Client: What stands out at this site on the target, a bacterial antibiotic biosynthesis monooxygenase?

Consultant: An arginine on one of its helices, which the starting nanobody surrounds with tyrosines, a leucine, an asparagine and aspartates. Every structure and binding effect here comes from computation, not from experiment.

Client: Here are the sequences, each numbered sequentially rather than by an antibody scheme.

Target: MIVEIAELRVDPARHEEFGQALTQAVADVLSKAGGYRGHSILACMETPGRYVLQVNWETLEDHTVGFRESPAFAQWRAIIGPYFAQAPHVEHFVVKDARAN

Starting nanobody: QVQLQESGGGLVQAGGSLRLSCAVSGISVSISYMYWYRQAPGKQRELVAIITSRGNKYYADSAKGRFTISRDNTKNTVYLQMDNLKPEDTAVYYCNADDERRDYWGQGTQVTVSS

A model of the two together, with the target as the first chain:
């Protein structure tokens, strides 16, 4: 289990439109990917247009090969890529500590 | 430092062809995800084509069958061959690169298709 953290930057004037598009893209595309294990969409309170997409993957390769080399990735980039105002920043993490409740 | 520089745009008559180039420095096109986007005046930027790091190619419906993305690893350059051009293809075309950590954008090249 690993966590993808994607920082996404869009035009602040279009942040509501982007939030809807991102939510729909996760529902229609990302959530159906092999190895997908949940997500969070975080809208930065201090900086309109700054989002963090957090995705749990069973393995790193489920994201970097399974999803990113698939036709689903093309659908994903077609929906959300047009909104990017700055280069997204994507990294992967191994969870060292976590608590539910 | 990563830089992307588009070239090959210009004025062309409908039905004609153009080849866009994106010269890349600072990252390798052979292991990156490479994209072409376009933006017509007053319109949202739209995805045109993708070549993945493993070489898989995907196209928007508007480009399918007419446009071909390719890369030349020895020149570290990505191409968009555009055939059977239509006035609707008139836009600024942007090269975009993704090394799985960061995205990089070129400044764009203008394509104008006259009827």
């Amino acid at each position: 289990m690993i966590v993808e953290i994607a920082e996404l930057r869009v035009d602040p004037a279009r942040h509501e439109e982007f939030g809807q598009a991102l939510t729909q893209a996760v529902a229609d595309v990302l959530s159906k990917a092999g190895g997908y294990r949940g997500h969070s969409i975080l809208a930065c309170m201090e900086t309109p247009g700054r989002y963090v997409l957090q995705v749990n993957w069973e393995t790193l390769e489920d994201h970097t090969v399974g999803f990113r080399e698939s036709p689903a990735f093309a659908q994903w980039r077609a929906i959300i890529g047009p909104y990017f105002a700055q280069a997204p920043h994507v990294e992967h993490f191994v969870v060292k500590d976590a608590r539910a409740n | 430092q990563v830089q992307l520089q588009e070239s090959g745009g210009g004025l062309v008559q409908a039905g004609g062809s153009l080849r866009l180039s994106c010269a890349v420095s600072g990252i390798s096109v052979s292991i990156s995800y490479m994209y072409w986007y376009r933006q017509a005046p007053g319109k949202q930027r739209e995805l045109v084509a993708i070549i993945t790091s493993r070489g898989n190619k995907y196209y928007a419906d508007s480009a399918k069958g007419r446009f071909t993305i390719s890369r030349d690893n020895t020149k570290n350059t990505v191409y968009l061959q555009m055939d059977n051009l239509k006035p609707e293809d008139t836009a600024v075309y942007y090269c975009n690169a993704d090394d799985e950590r960061r995205d990089y954008w070129g400044q764009g090249t203008q394509v104008t298709v006259s009827s």

Consultant: That arginine is the target's Arg77. The site also includes helical residues such as Arg68, Glu69 and Phe73, and a strand running from His89 to Glu91. Each candidate is compared with the reference, the best design so far, which is initially the starting nanobody.

Client: The binder's Asn56, in CDR2, hydrogen-bonds to both the side chain and the backbone of the target's Glu69. Does Asn56 to Ile leave the target bound more firmly?

Consultant: No, far less firmly, by prediction. The candidate has no reliable pose, so its contacts are unknown. Isoleucine's side chain cannot hydrogen-bond, which probably deprives Glu69 of an important partner.

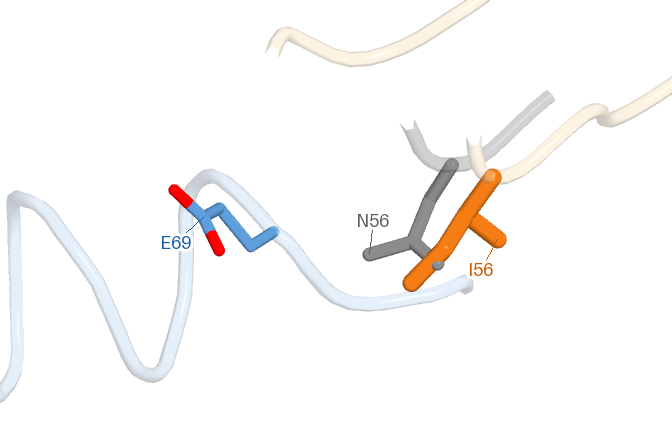
Asn56 to Ile beside Glu69, with the old side chain gray, the new one orange and target residues blue, as in all the close-ups. Throughout, dashed lines are the polar contacts of just the one model drawn; the discussion ignores those that don't recur across predictions.

Client: The binder's Arg54, in CDR2, rests on the target's Val65 and Glu69 and bonds to Glu69 through its backbone. Asp103, in CDR3, forms a salt bridge with Arg77 and lies against Ala87 and Pro88. Up, down or flat for Arg54 to Asn with Asp103 to Leu?

Consultant: Down, in the prediction, with no dependable pose. Leucine cannot keep the salt bridge, a plausible cause, but the edits are not separated.

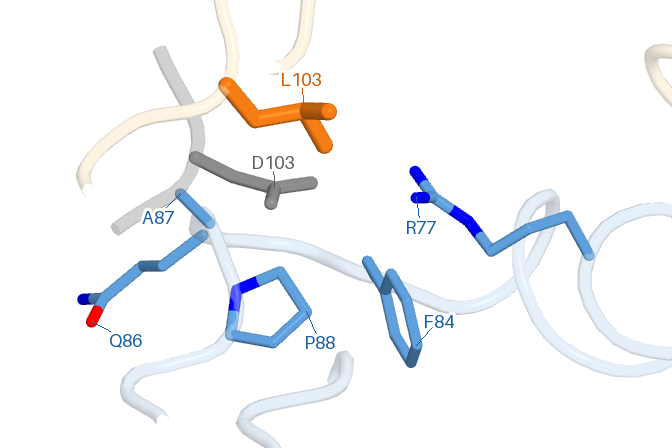
Asp103 to Leu, with the target's Arg77, Phe84, Ala87 and Pro88.

Client: Good or bad for binding: Asn56 to Lys with Asp103 to Leu, at the binder positions that meet Glu69 and Arg77?

Consultant: Bad, as modelled, and the placement is again uncertain. Lysine could in principle pair with Glu69, but it may be too long to reproduce asparagine's bonds. The missing Asp103 charge could equally be responsible.

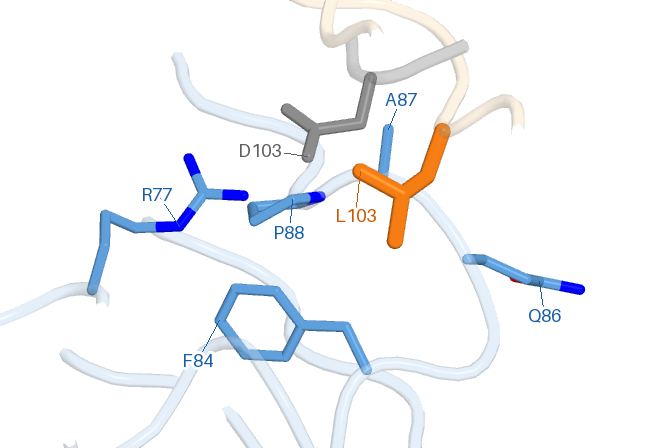
Asp103 to Leu, near the target's Arg77, Ala87 and Pro88.

Client: The binder's Thr52, in CDR2, touches and hydrogen-bonds to Glu69. Assess whether Thr52 to Ser, with Asp103 to Pro at the Arg77 salt bridge, damages binding.

Consultant: It does; predicted binding suffers, and no trustworthy pose emerges. Serine keeps the hydroxyl, whereas proline removes the charge and constrains the backbone. I suspect Asp103, since these candidates all decline without it, though it never changes alone.

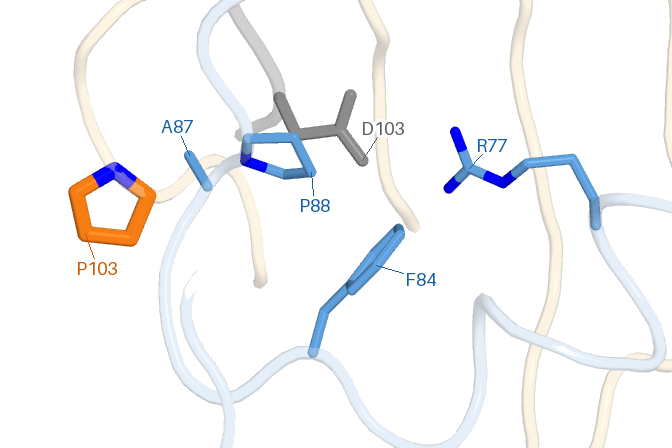
Asp103 to Pro, laid onto the earlier design's pose, with the target's Arg77, Phe84, Ala87 and Pro88.

Client: The binder's Tyr35, in CDR1, lies against Phe73 and Arg77 and hydrogen-bonds to the latter. Arg101, in CDR3, pairs backbone to backbone with the target's Val90. Does Tyr35 to Asn with Arg101 to Asp give a firmer hold?

Consultant: No, the computed hold is much weaker, and the pose is unresolved. Asparagine offers little nonpolar surface, and aspartate may be repelled by the target's nearby Glu91. Either could matter. The starting nanobody remains the reference.

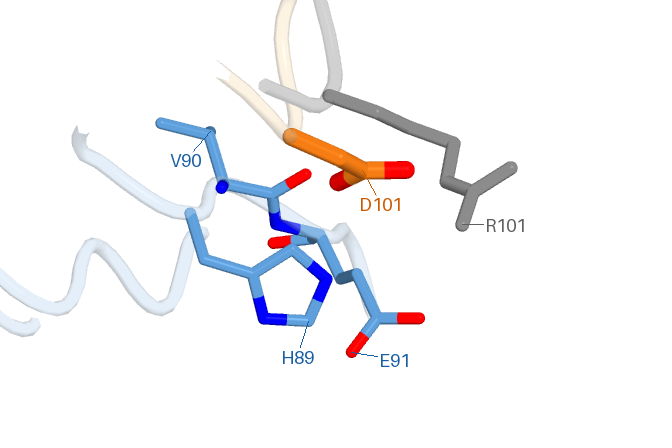
Arg101 to Asp, laid onto the earlier design's pose, beside the target's His89, Val90 and Glu91.

Client: Ile31, in the binder's CDR1, has no lasting target contact. Which way does binding move with Ile31 to Thr plus Tyr35 to Leu, replacing the ring against Phe73 and Arg77?

Consultant: Up, by prediction, and both edits enter the reference. Thr31 also stays clear of the target, while Leu35 leans on Arg77 without a hydrogen bond. In the binder, Tyr37 gains a bond to the Arg77 backbone, Leu47 reaches Ala74 and Ile50 reaches Phe73. The smaller leucine may let its neighbors settle closer, although Thr31 could contribute indirectly.

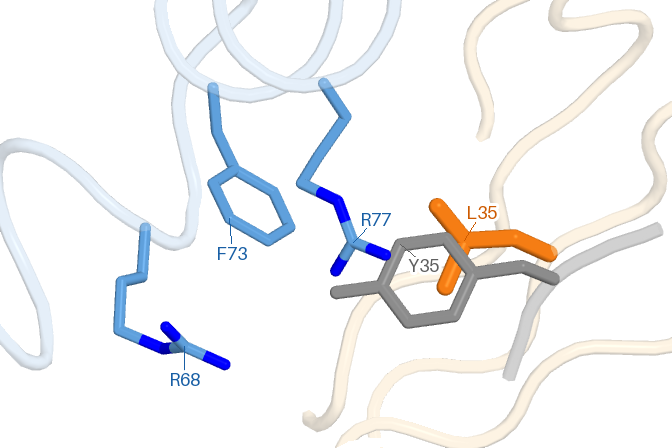
Tyr35 to Leu, with the target's Arg68, Phe73 and Arg77.

Client: In the starting model, the binder's Tyr33, in CDR1, contacts Arg68, Glu69 and Phe73, and hydrogen-bonds to Glu69 and the Thr64 backbone. Is Tyr33 to Trp good or bad?

Consultant: Good, with a large predicted gain, so it is carried forward. Trp33 lies against Arg68 and Phe73 and bonds to the Arg68 backbone, while the binder's Glu100 now touches Thr64. The broad indole probably covers this patch better while still donating a hydrogen bond, outweighing the bonds tyrosine made.

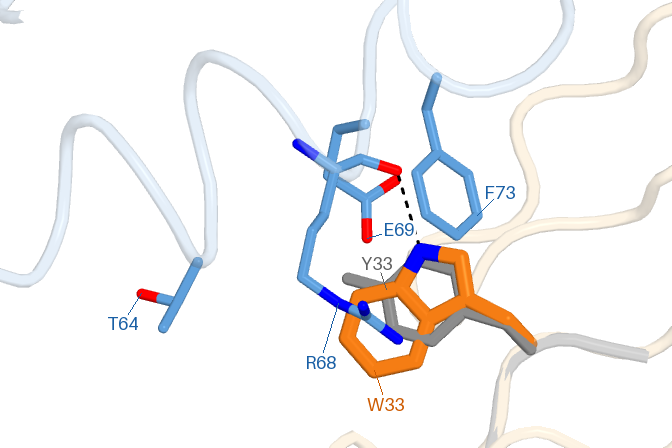
Tyr33 to Trp among the target's Thr64, Arg68, Glu69 and Phe73.

Client: The binder's Tyr58, in CDR2, covers Glu69, Ser70, Pro71 and Ala74 and bonds to the Glu69 backbone. Does Tyr58 to Phe do any damage?

Consultant: It doesn't; modelled binding is about stable, and the reference keeps tyrosine. Phenylalanine loses the hydrogen bond but covers the same residues, suggesting that the ring does most of the work.

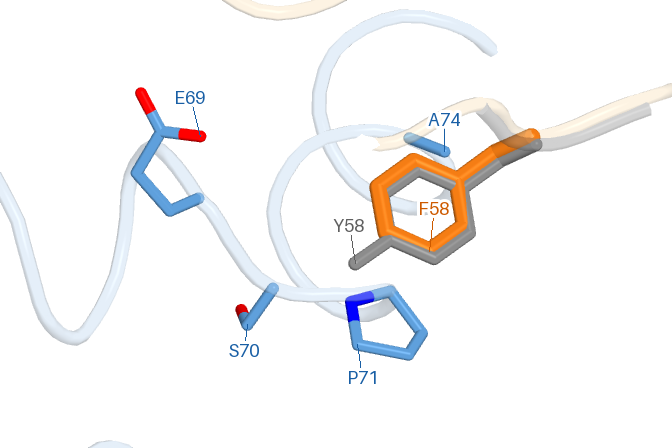
Tyr58 to Phe against the target's Glu69, Ser70, Pro71 and Ala74.

Client: In the reference, the binder's Arg101 has its backbone bond to Val90, a hydrogen bond to His89 and a salt bridge with Glu91. Is the target held more firmly with Arg101 to Lys?

Consultant: No, about as firmly, in the prediction, so arginine stays. Lysine retains only the backbone bond, which implies that the side-chain interactions add little.

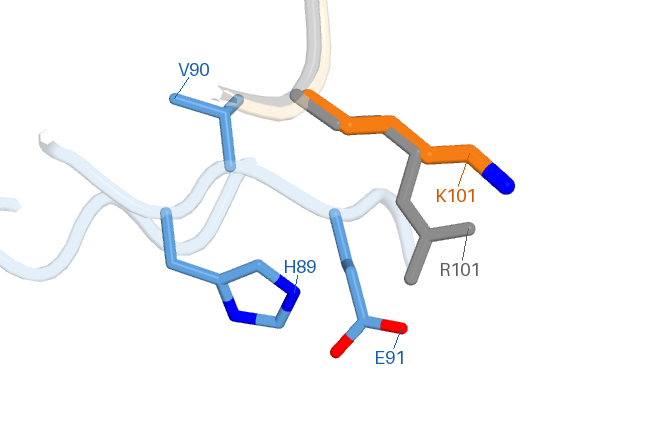
Arg101 to Lys beside the target's His89, Val90 and Glu91.

Client: The binder's Trp33 sits on Arg68 and Phe73, and Ser53, in CDR2, only grazes Glu69. Up, down or flat for Trp33 to Tyr with Ser53 to Arg?

Consultant: Down, as computed. Tyr33 still touches Arg68 and Phe73, but its backbone partner reverts to Thr64. Arg53 hardly reaches Glu69 despite the opposite charge. Losing tryptophan is the likelier cause, given the earlier comparison at position 33 alone.

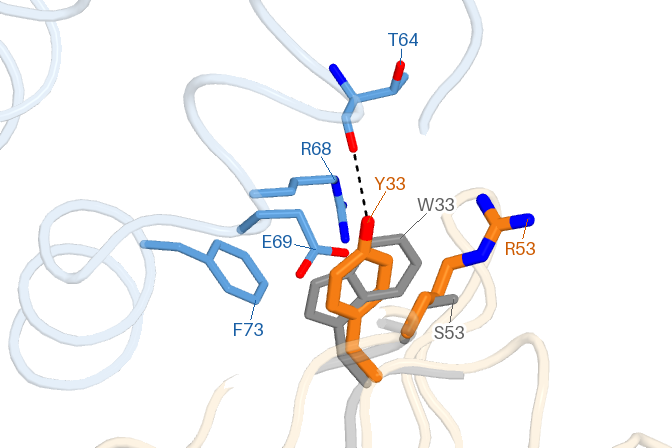
Trp33 to Tyr and Ser53 to Arg, with the target's Thr64, Arg68, Glu69 and Phe73.

Client: Is Arg101 to Ile good or bad, at the binder position that meets His89, Val90 and Glu91?

Consultant: Neither, by prediction, and the reference stands. Isoleucine keeps the backbone bond to Val90 and loses the rest. That bond appears to be the useful part, with positive charge optional.

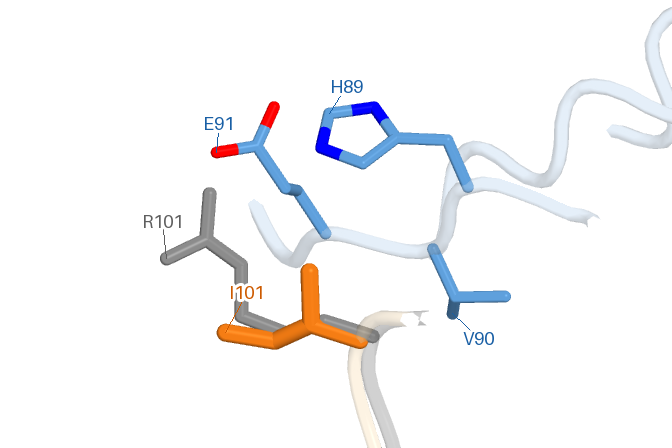
Arg101 to Ile alongside the target's His89, Val90 and Glu91.

Client: The binder's Glu100, in CDR3, rests against Thr64 and Arg68, and Ser53 just brushes Glu69. Assess whether Ser53 to Lys with Glu100 to Gly harms binding.

Consultant: It doesn't; predicted binding improves, and both edits join the reference. Lys53 scarcely meets Glu69, and Gly100 only skims Arg68 and Val90, so the contacts don't explain the gain. Glycine might ease the loop's shape, or the added net positive charge might suit nearby acids, but neither edit can be credited alone.

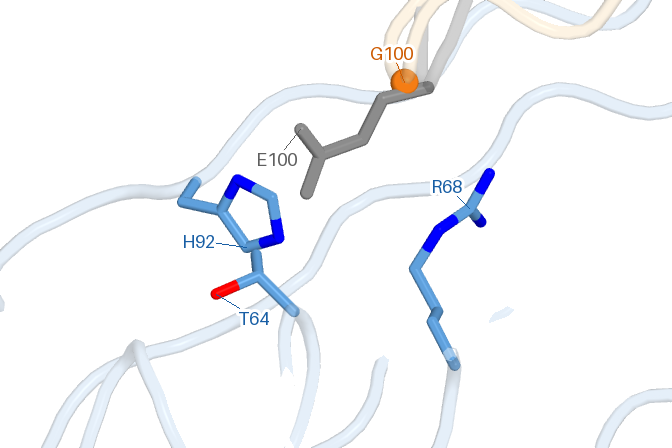
Glu100 to Gly, with the target's Thr64, Arg68 and His92.

Client: The binder's Leu35 leans on Arg77. Does Leu35 to Arg tighten the hold?

Consultant: No, the modelled hold is far looser. Arg35 touches Phe73 and Arg77 but brings its positive charge close to Arg68 and Arg77. The binder's Tyr37 loses its hydrogen bonds to Arg77, and its Arg45 leaves Pro82. Repulsion probably disrupts this part of the interface.

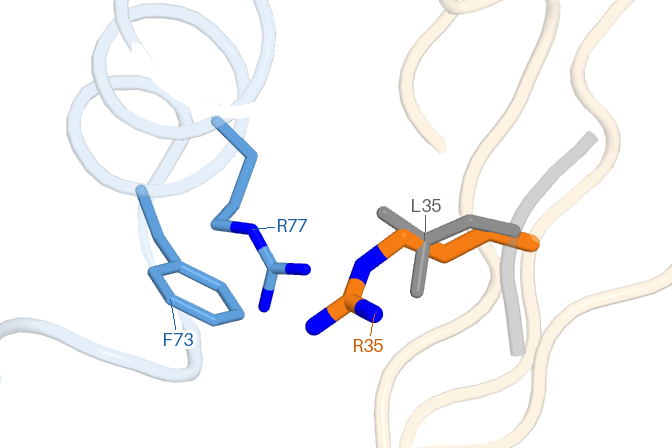
Leu35 to Arg next to the target's Phe73 and Arg77.

Client: The binder's Asp98, in CDR3, forms salt bridges with Arg68 and Arg77, while Arg101 engages Val90 and Glu91. Which direction for Asp98 to Asn with Arg101 to Lys?

Consultant: Down, in the prediction. Asn98 keeps only a hydrogen bond to Arg68. The binder's Gly100 gains a backbone bond to Arg68, and Arg45 loses Pro82. Lys101 preserves the Val90 and Glu91 interactions and touches His89. Since that lysine made little difference earlier, neutralizing Asp98 is the probable cause.

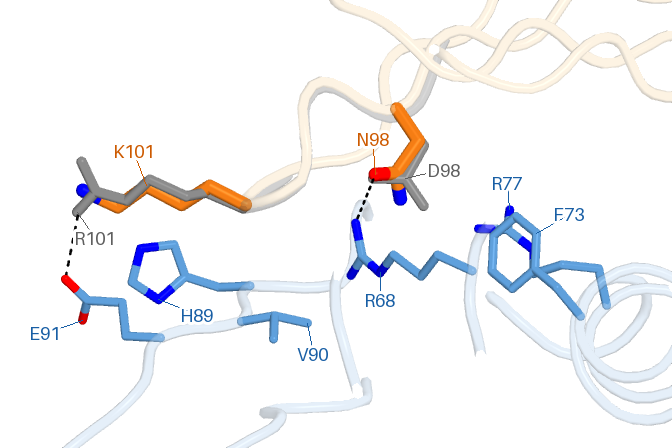
Asp98 to Asn and Arg101 to Lys, with the target's Arg68, Arg77, His89, Val90 and Glu91.

Client: The binder's Arg54 lies on Val65 and Glu69, with a backbone bond to Glu69. Good or bad: Arg54 to Gly?

Consultant: Neither, as computed, so arginine remains. Glycine keeps the backbone bond, while the packing here and Arg45's contact with Pro82 disappear. The side chain seems dispensable, which adds to the suspicion on Asp103 in the candidate that carried Asn54.

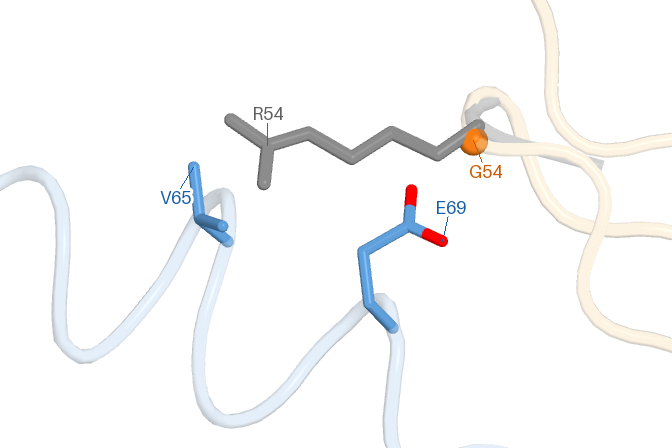
Arg54 to Gly beside the target's Val65 and Glu69.

Client: The binder's Trp33 contacts Arg68 and Phe73 and bonds to the Arg68 backbone, and Leu35 contacts Arg77. Does Trp33 to Phe with Leu35 to Ala damage binding?

Consultant: It does; predicted binding suffers greatly. Phe33 keeps the packing partners but cannot make the hydrogen bond, and Ala35 has no persistent contact. The binder's Tyr37 loses the Arg77 backbone, Arg45 loses Pro82 and Arg54 loses Val65. Shrinking both side chains probably leaves the interface underfilled, though their shares are unknown.

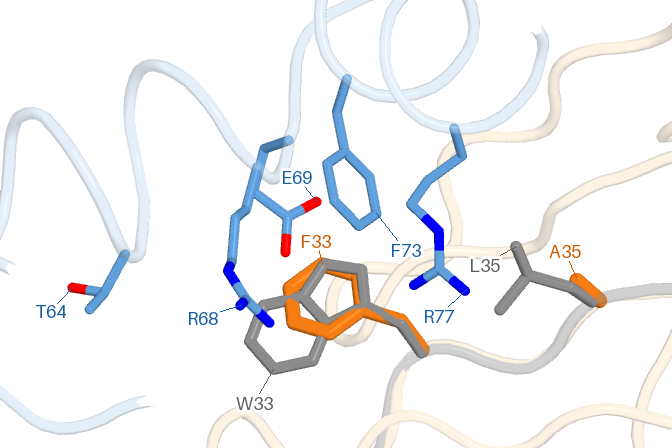
Trp33 to Phe and Leu35 to Ala, with the target's Thr64, Arg68, Glu69, Phe73 and Arg77.

Client: Which design is best overall?

Consultant: The one carrying Ile31 to Thr, Tyr33 to Trp, Tyr35 to Leu, Ser53 to Lys and Glu100 to Gly. It is predicted to bind far better than the start, with a confidently modelled interface.

Final nanobody: QVQLQESGGGLVQAGGSLRLSCAVSGISVSTSWMLWYRQAPGKQRELVAIITKRGNKYYADSAKGRFTISRDNTKNTVYLQMDNLKPEDTAVYYCNADDGRRDYWGQGTQVTVSS

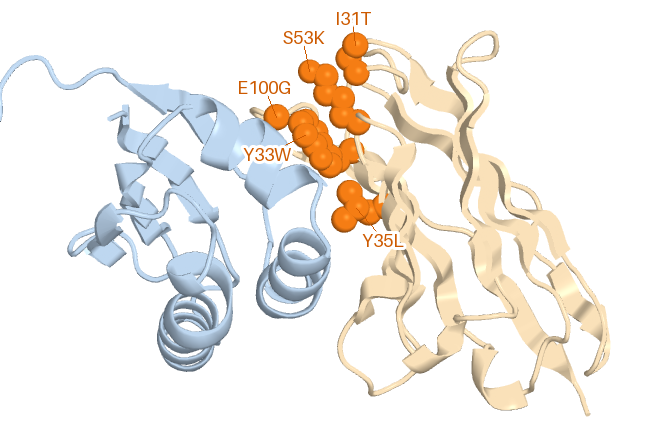
The whole final complex, with the target pale blue, the binder pale orange and side chains that differ from the start as orange spheres.

Client: What does this target want from a binder?

Consultant: The predictions favor tryptophan at binder position 33, against the target's Arg68 and Phe73, and a medium nonpolar side chain, leucine, at 35 beside Arg77. They favor negative charge facing those arginines at 98 and probably 103, with Tyr37 and Asn96 hydrogen-bonding to Arg77. Around the target's Glu69 they favor asparagine at 56, with Thr52 alongside and an aromatic ring at 58. Binder positions 54 and 101 seem to work mainly through their backbones, and Lys53 and Gly100 are favored as a pair.

The predictions argue against positive charge at 35, isoleucine at 56, shrinking 33 and 35 together, and removing the aspartates. Aspartate at 101, near the target's Glu91, also calls for caution, although its own effect is not isolated.